# A helical minibinder against a Listeria phosphatase

The starting design was a 71-residue minibinder whose two helices lay across surface loops of the low molecular weight phosphotyrosine protein phosphatase from Listeria grayi.

Target sequence: MNVLFVCTGNTCRSPMAEKILAKKRPELNVQSAGTHALQGQPLAMSAKQLLREHGLNETHYAQLVSEELLDWADEVYTMTAQQAEELRYRYPLVKKNIQSLRPSKAIADPYGQSMEAYRACFAELQEAISERFVEKE

Starting binder sequence: SRREVARAAYDVRDLSIRAAYHAKGLLGEIAQSDGTEEEREEHRRTLERIEGARKRLERAKRALERVLARA

Computed backbone of the complex, before any changes:
Amino acid sequence: MNVLFVCTGNTCRSPMAEKILAKKRPELNVQSAGTHALQGQPLAMSAKQLLREHGLNETHYAQLVSEELLDWADEVYTMTAQQAEELRYRYPLVKKNIQSLRPSKAIADPYGQSMEAYRACFAELQEAISERFVEKE
Amino acid sequence: SRREVARAAYDVRDLSIRAAYHAKGLLGEIAQSDGTEEEREEHRRTLERIEGARKRLERAKRALERVLARA
């Protein structure tokens, strides 16, 4: 099963979500992308620090969301409901469900903010992924 | 055509917004993060490229707006 996480820059939220899920469910093929990514941009240093602290894979380079990536994915999760709506509007021929990771609230963008903001974001991602992806027995 | 110029102006504006987003984020990361020297240098080089691109995009935006205003 192919899972795609989407955020704005693909340097913070969606890479952290990708690495969390990839570790929790190693049988899944997990990728991430950004609606406004600069192709090849490295992971934000603060995000990389959190991945390191949690023993997660730190290798990541940003990629721009595309129809090819959306078609590859079986499931697409955005960090905000607005991003999900934007993707549906921009890619109207993509038939799969594009939805926010948390339906009731956005996952705030920590990019360029304090390490405390990053830690709060990481904890929220862990909780959201745990809720949506039941651990395999 | 005027439509082609208007589309180019829109695309330049979109790229400028994208570049500003990343410049702000990288600036914050460089100011506060405890990354390795290699990671810091990589972020700094990326920020420099983005700031150069922002200057070129601003010049292009102004040029395209001037063309559209003459019609």

On the binder's first helix, R18 and H22 rested against target L38, Y21 reached toward target D109, and E29 and Q32 met the loop around target G112. The second helix ran past target P42 and M45. All structures, and all judgments of whether a mutation helped, hurt or preserved binding, came from computation rather than experiment.

Each mutant was built from and compared with the reference, the best design up to that point. Residues belong to the binder unless marked as the target's.

## The second helix and the connecting loop

The first mutant, E42Q, neutralized a glutamate that lay against target P42. It ranked lower than the starting design. Q42 kept no steady contact, and H22 lost its hydrogen bond to target Q41, although R18 gained bonds to the target backbone. The small substitution may have disturbed how the helices were seated.

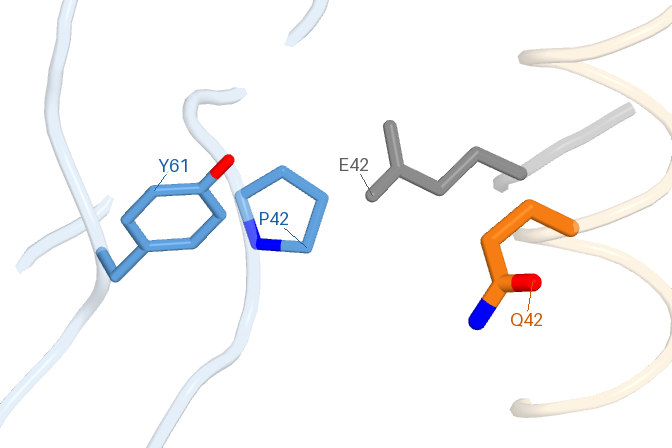
E42Q near target P42 and Y61, with the old side chain in gray, the new one in orange and target residues in blue. Throughout, dashed lines are the polar contacts of just the one model drawn; only those that persist from model to model count as bonds in the text.

Q32I, D34Y and E42M came together. Q32 had hydrogen-bonded to the backbone of target G112 and Q113, loop residue D34 had grazed target Q49, and E42 had touched target P42. The predicted effect was strongly negative, and the binder could not be placed with confidence. Isoleucine cannot make glutamine's side-chain hydrogen bonds, but any of the three mutations could have been responsible.

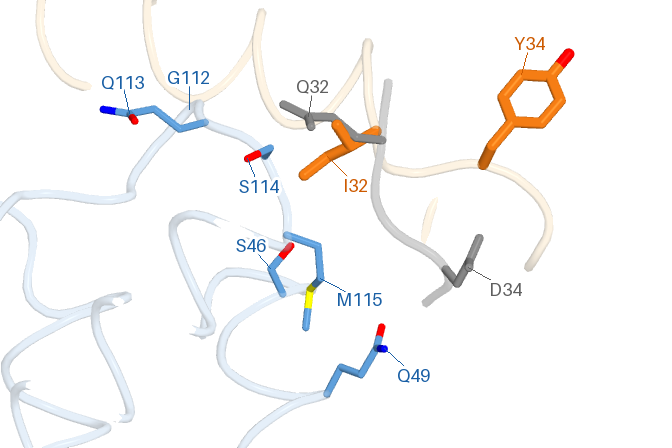
Q32I and D34Y among target S46, Q49 and G112 through M115.

H43W enlarged a second-helix residue that had rested on target M45 and bonded to its backbone. The ranking was essentially unchanged, so the starting design remained the reference. W43 had no persistent partner, while Y10 picked up target R90, and D14 and I17 reached target H36. These gains along the first helix may have offset the local loss.

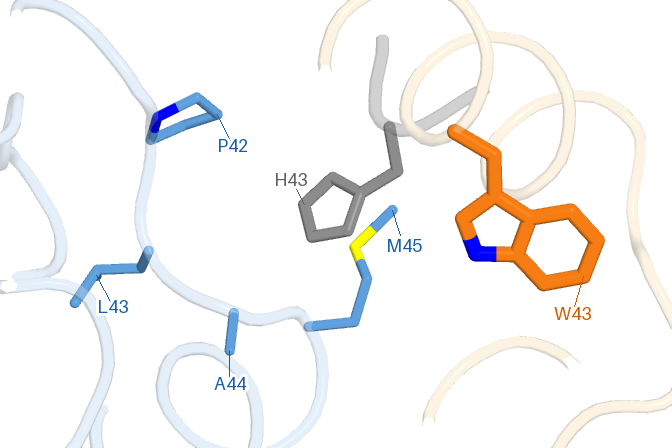
H43W beside target P42, L43, A44 and M45.

## The binding face of the first helix

The next mutant combined Y21L, S33K and E42R. Y21 had nestled among target T8, D109 and Y111, with a hydrogen bond to that aspartate. S33 had touched target M45 and bonded to target S46, and E42 had met target P42. This mutant ranked far lower and yielded no reliable pose. Losing the tyrosine's ring and hydroxyl was one plausible cause, and adding two long, positive side chains was another.

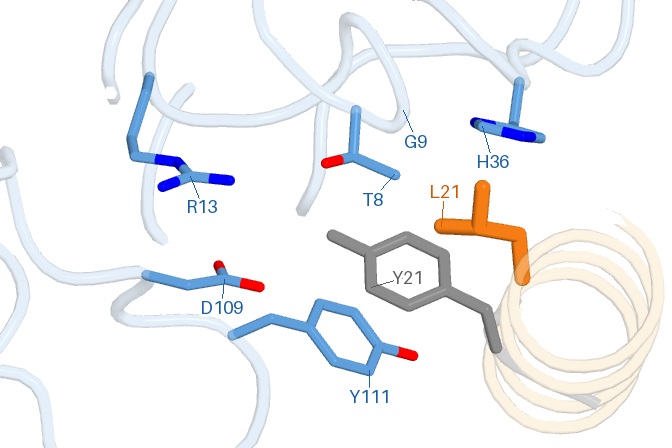
Y21L surrounded by target T8, G9, R13, H36, D109 and Y111.

R18S, G25I and E29I all fell on the first helix. R18 had leaned on target H36 and L38, and G25 had skimmed target Y111 and G112. E29 had contacted target A44, Y111 and Y118, with hydrogen bonds to target S46, Y118 and nearby backbone. The combination was expected to reduce affinity greatly. No dependable complex emerged, possibly because branched side chains crowded a close approach or displaced polar contacts.

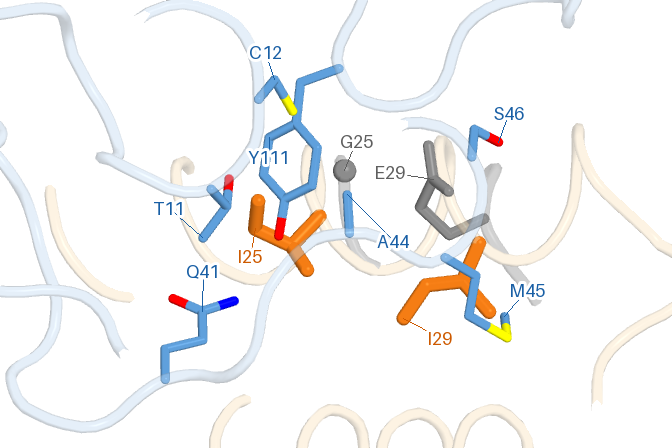
E29I and G25I laid onto the earlier design's pose, near target Q41, A44, M45, S46 and Y111.

R18I changed only the arginine lying on target H36 and L38. The predicted effect was positive, and this mutant became the reference. I18 retained the contact with target H36, while H22 and E29 each gave up some hydrogen bonding. The contacts did not explain the gain, though a compact hydrophobic group may suit the histidine ring better than a flexible, charged one.

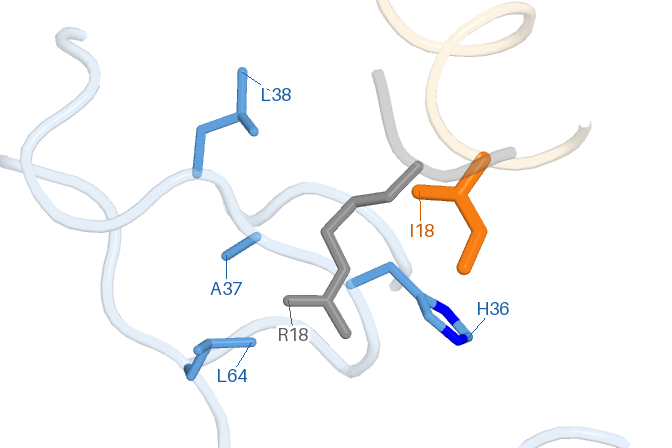
R18I next to target H36, A37, L38 and L64.

Y21A, E29I and Q32F were then made together. Y21 had occupied the site formed by target T8, D109 and Y111, E29 had bonded to target M45, S46 and Y118, and Q32 now only brushed target G112 through M115. The mutant ranked much lower, with no credible binding geometry. Removing an aromatic contact and a polar network at once probably cost too much, although the effects could not be separated.

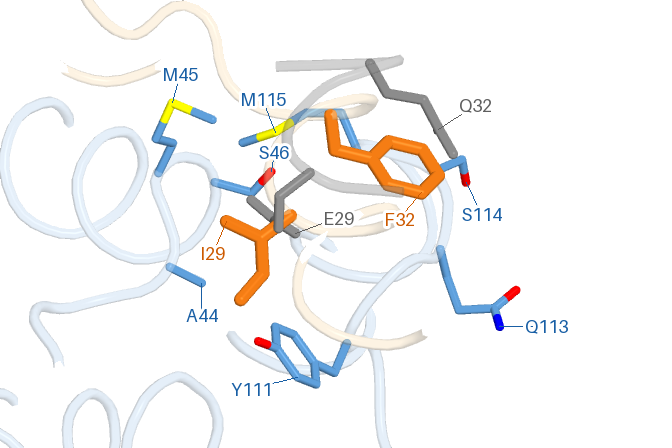
E29I and Q32F overlaid on the earlier design's pose, with target A44 through S46, Y111 and Q113 through M115.

## Along the second helix

E42I put a hydrophobic residue in place of the glutamate touching target P42. Its predicted effect was neutral, and it was not kept. I42 still lay on the proline, T46 gained a hydrogen bond to target Q41, and S33 lost its bond to target S46. The proline contact apparently did not require a charge.

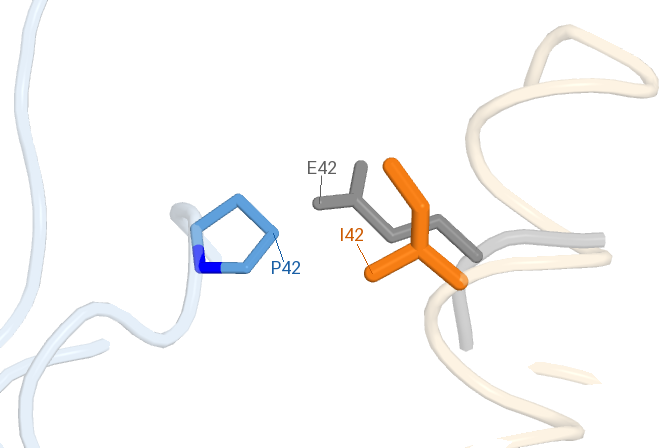
E42I beside target P42.

A63N altered an alanine far along the second helix that had no steady target contact. The mutation was expected to reduce affinity. N63 made no steady contact either, so the interface offered no explanation. Asparagine favors helices less than alanine does and may have destabilized the binder itself.

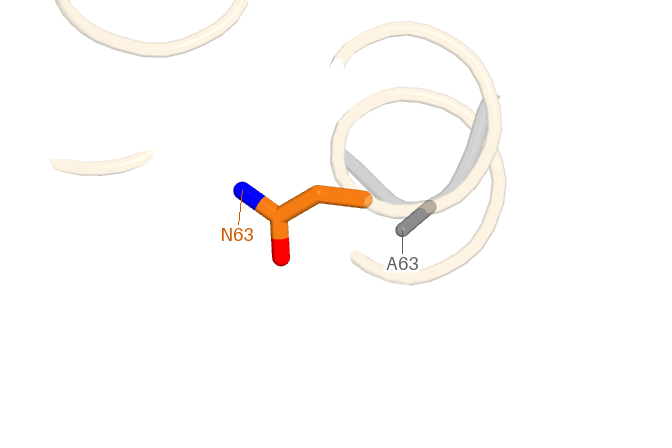
A63N, with the old binder laid onto the new pose and no target residue close enough to draw.

## Around target Y111 and its neighbors

Y21F, E39R and E42D involved both helices. Y21 had hydrogen-bonded to target D109, E39 had touched target M45 and formed a salt bridge with target K48, and E42 had rested on target P42. The mutant ranked about level with the reference and was not carried forward.

F21 still lay against target T8 and Y111 but lost target D109. R39 kept target M45 without the salt bridge, and D42 made only glancing contact. The binder shifted, bringing D14 onto target H36 and breaking E29's bonds to the backbone of target M45 and S46. The tyrosine hydroxyl thus seemed dispensable here, perhaps because the ring remained and new contacts compensated.

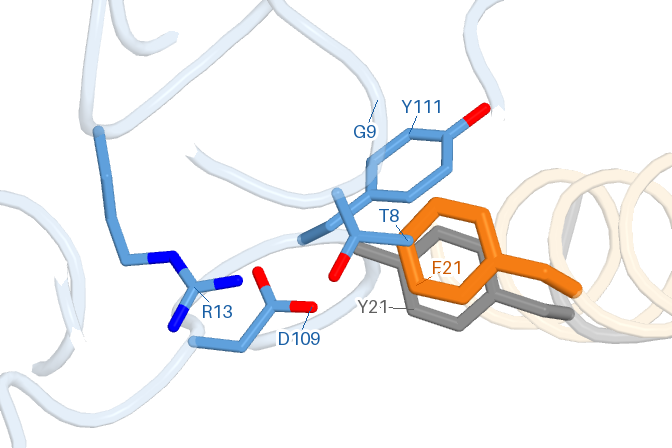
Y21F amid target T8, G9, R13, D109 and Y111.

G25L added a side chain where glycine had lightly touched target Y111 and G112. The predicted effect was sharply negative, and no trustworthy pose was found. As a lone mutation, it isolated this position: the helix probably passed too close to the target loop to admit a bulky group. The same crowding could have affected the earlier mutant containing G25I.

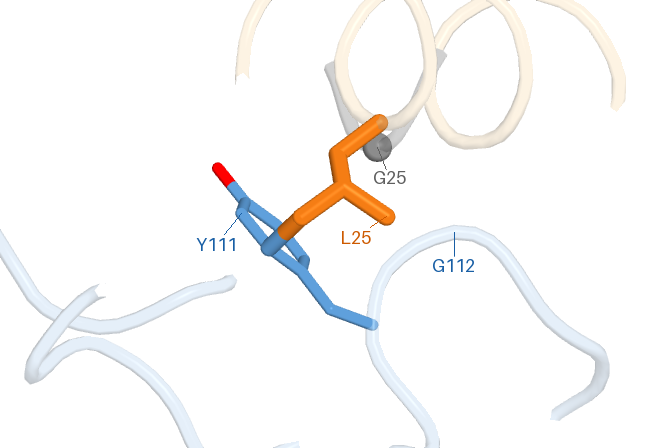
G25L facing target Y111 and G112.

Another mutant carried I18Y, L26I and E29A. I18 had rested on target H36, L26 had grazed target Q41 and Y111, and E29 had lain against target Y111 while bonding to target M45, S46 and Y118. It ranked far below the reference, and its placement was uncertain. Every mutant lacking E29 had fared badly, suggesting a role for the glutamate, but each had carried other mutations too.

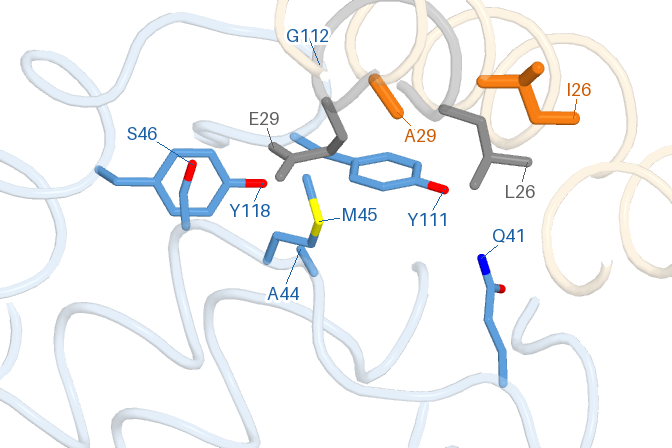
E29A and L26I near target Q41, M45, S46, Y111 and Y118.

A6V, Q32N and E42Q followed. A6 had no regular partner, Q32 had skimmed target G112 through M115, and E42 had contacted target P42. This set was expected to enhance affinity, and it joined R18I in the reference. V6 made no steady contact and N32 touched only lightly, but Q42 kept target P42, and both Q42 and T46 hydrogen-bonded to target Q41. Those bonds may have helped. However, E42Q alone had ranked lower in the starting design, so any benefit from it probably depended on the surrounding sequence.

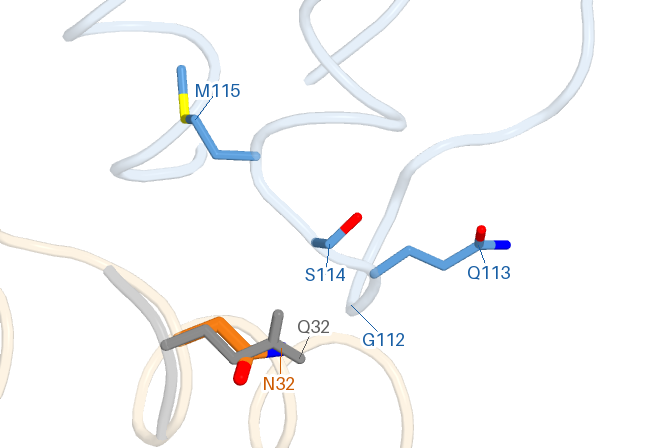
Q32N alongside target G112, Q113, S114 and M115.

I18L, Y21R and G35A changed the isoleucine on target H36, the tyrosine among target T8, D109 and Y111, and a loop glycine just reaching target M45. A large negative effect was predicted, without a well-defined complex. Arginine may have been a poor substitute for the ring, especially near positively charged target R13, though the other mutations could have contributed.

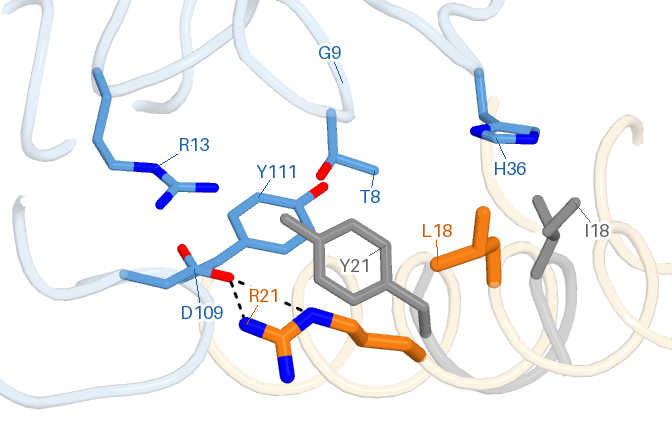
Y21R and I18L with target T8, R13, H36, D109 and Y111.

## Beyond the rim of the interface

A31L, E37P and V67A replaced one residue in the first helix and two in the second, none with a steady target contact. The mutant ranked higher and became the reference. The new side chains also stayed off the target, but the pose shifted. Y10 met target R90, and binder R13 formed a salt bridge with target E86 while approaching the like charge of target R90. E29 lost target A44 and its bonds to the backbone of target M45 and S46. The benefit was presumably indirect, perhaps from proline settling the start of the second helix or from altered packing between the helices.

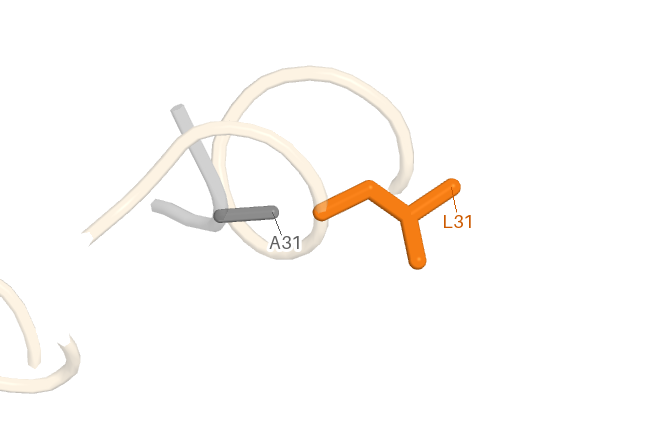
A31L, with no target residue near enough to be shown.

D11A removed a first-helix carboxylate that had no lasting target contact. Predicted affinity was about the same, and the reference was retained. A11 likewise found no partner, consistent with a position contributing little to the interface.

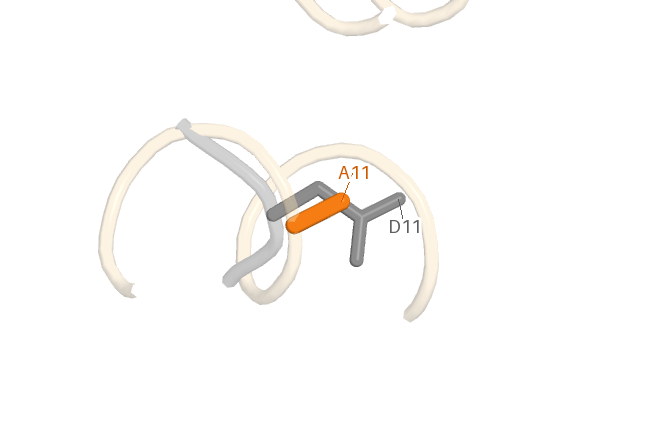
D11A, with no target residue within drawing range.

## The interface as a whole

The best design carried A6V, R18I, A31L, Q32N, E37P, E42Q and V67A. It ranked far higher than the start, and its interface was predicted with confidence.

Final binder sequence: SRREVVRAAYDVRDLSIIAAYHAKGLLGEILNSDGTPEEREQHRRTLERIEGARKRLERAKRALERALARA

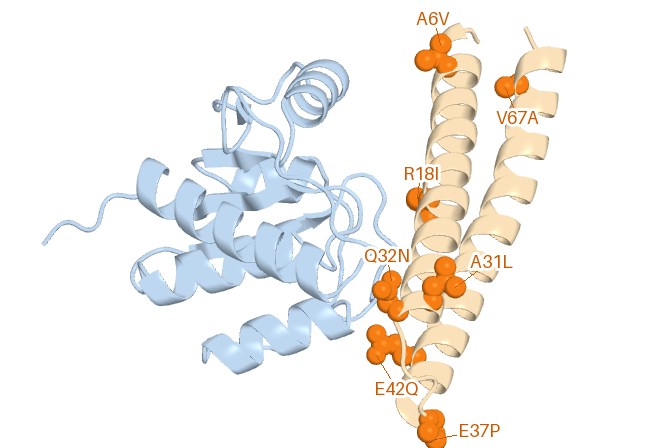
The final complex, with the target in pale blue, the binder in pale orange and side chains that differ from the start as orange spheres.

Against this target, the predictions favored a closely seated first helix with an aromatic ring at position 21 against target T8 and Y111. Tyrosine added a hydrogen bond to target D109, although phenylalanine was tolerated in one combination. They also favored glycine at 25 and isoleucine over arginine at 18, where D14, I17, I18 and H22 gathered around target H36. Glutamate at 29 was the safest choice beside target Y111, though it was never changed alone and its original hydrogen bonds did not persist.

At the edges, the best model placed Y10, R13 and D14 against the charged patch of target E86 and R90. Its second helix covered target M45 with E38, E39 and Q42, and offered the polar side chains of T46 and R49 to target Q41.

The predictions argued against bulk at 25, asparagine at 63 and, less directly, nonaromatic residues at 21 or nonpolar ones at 29. They also favored attention to positions outside the interface, where mutations moved the ranking in both directions.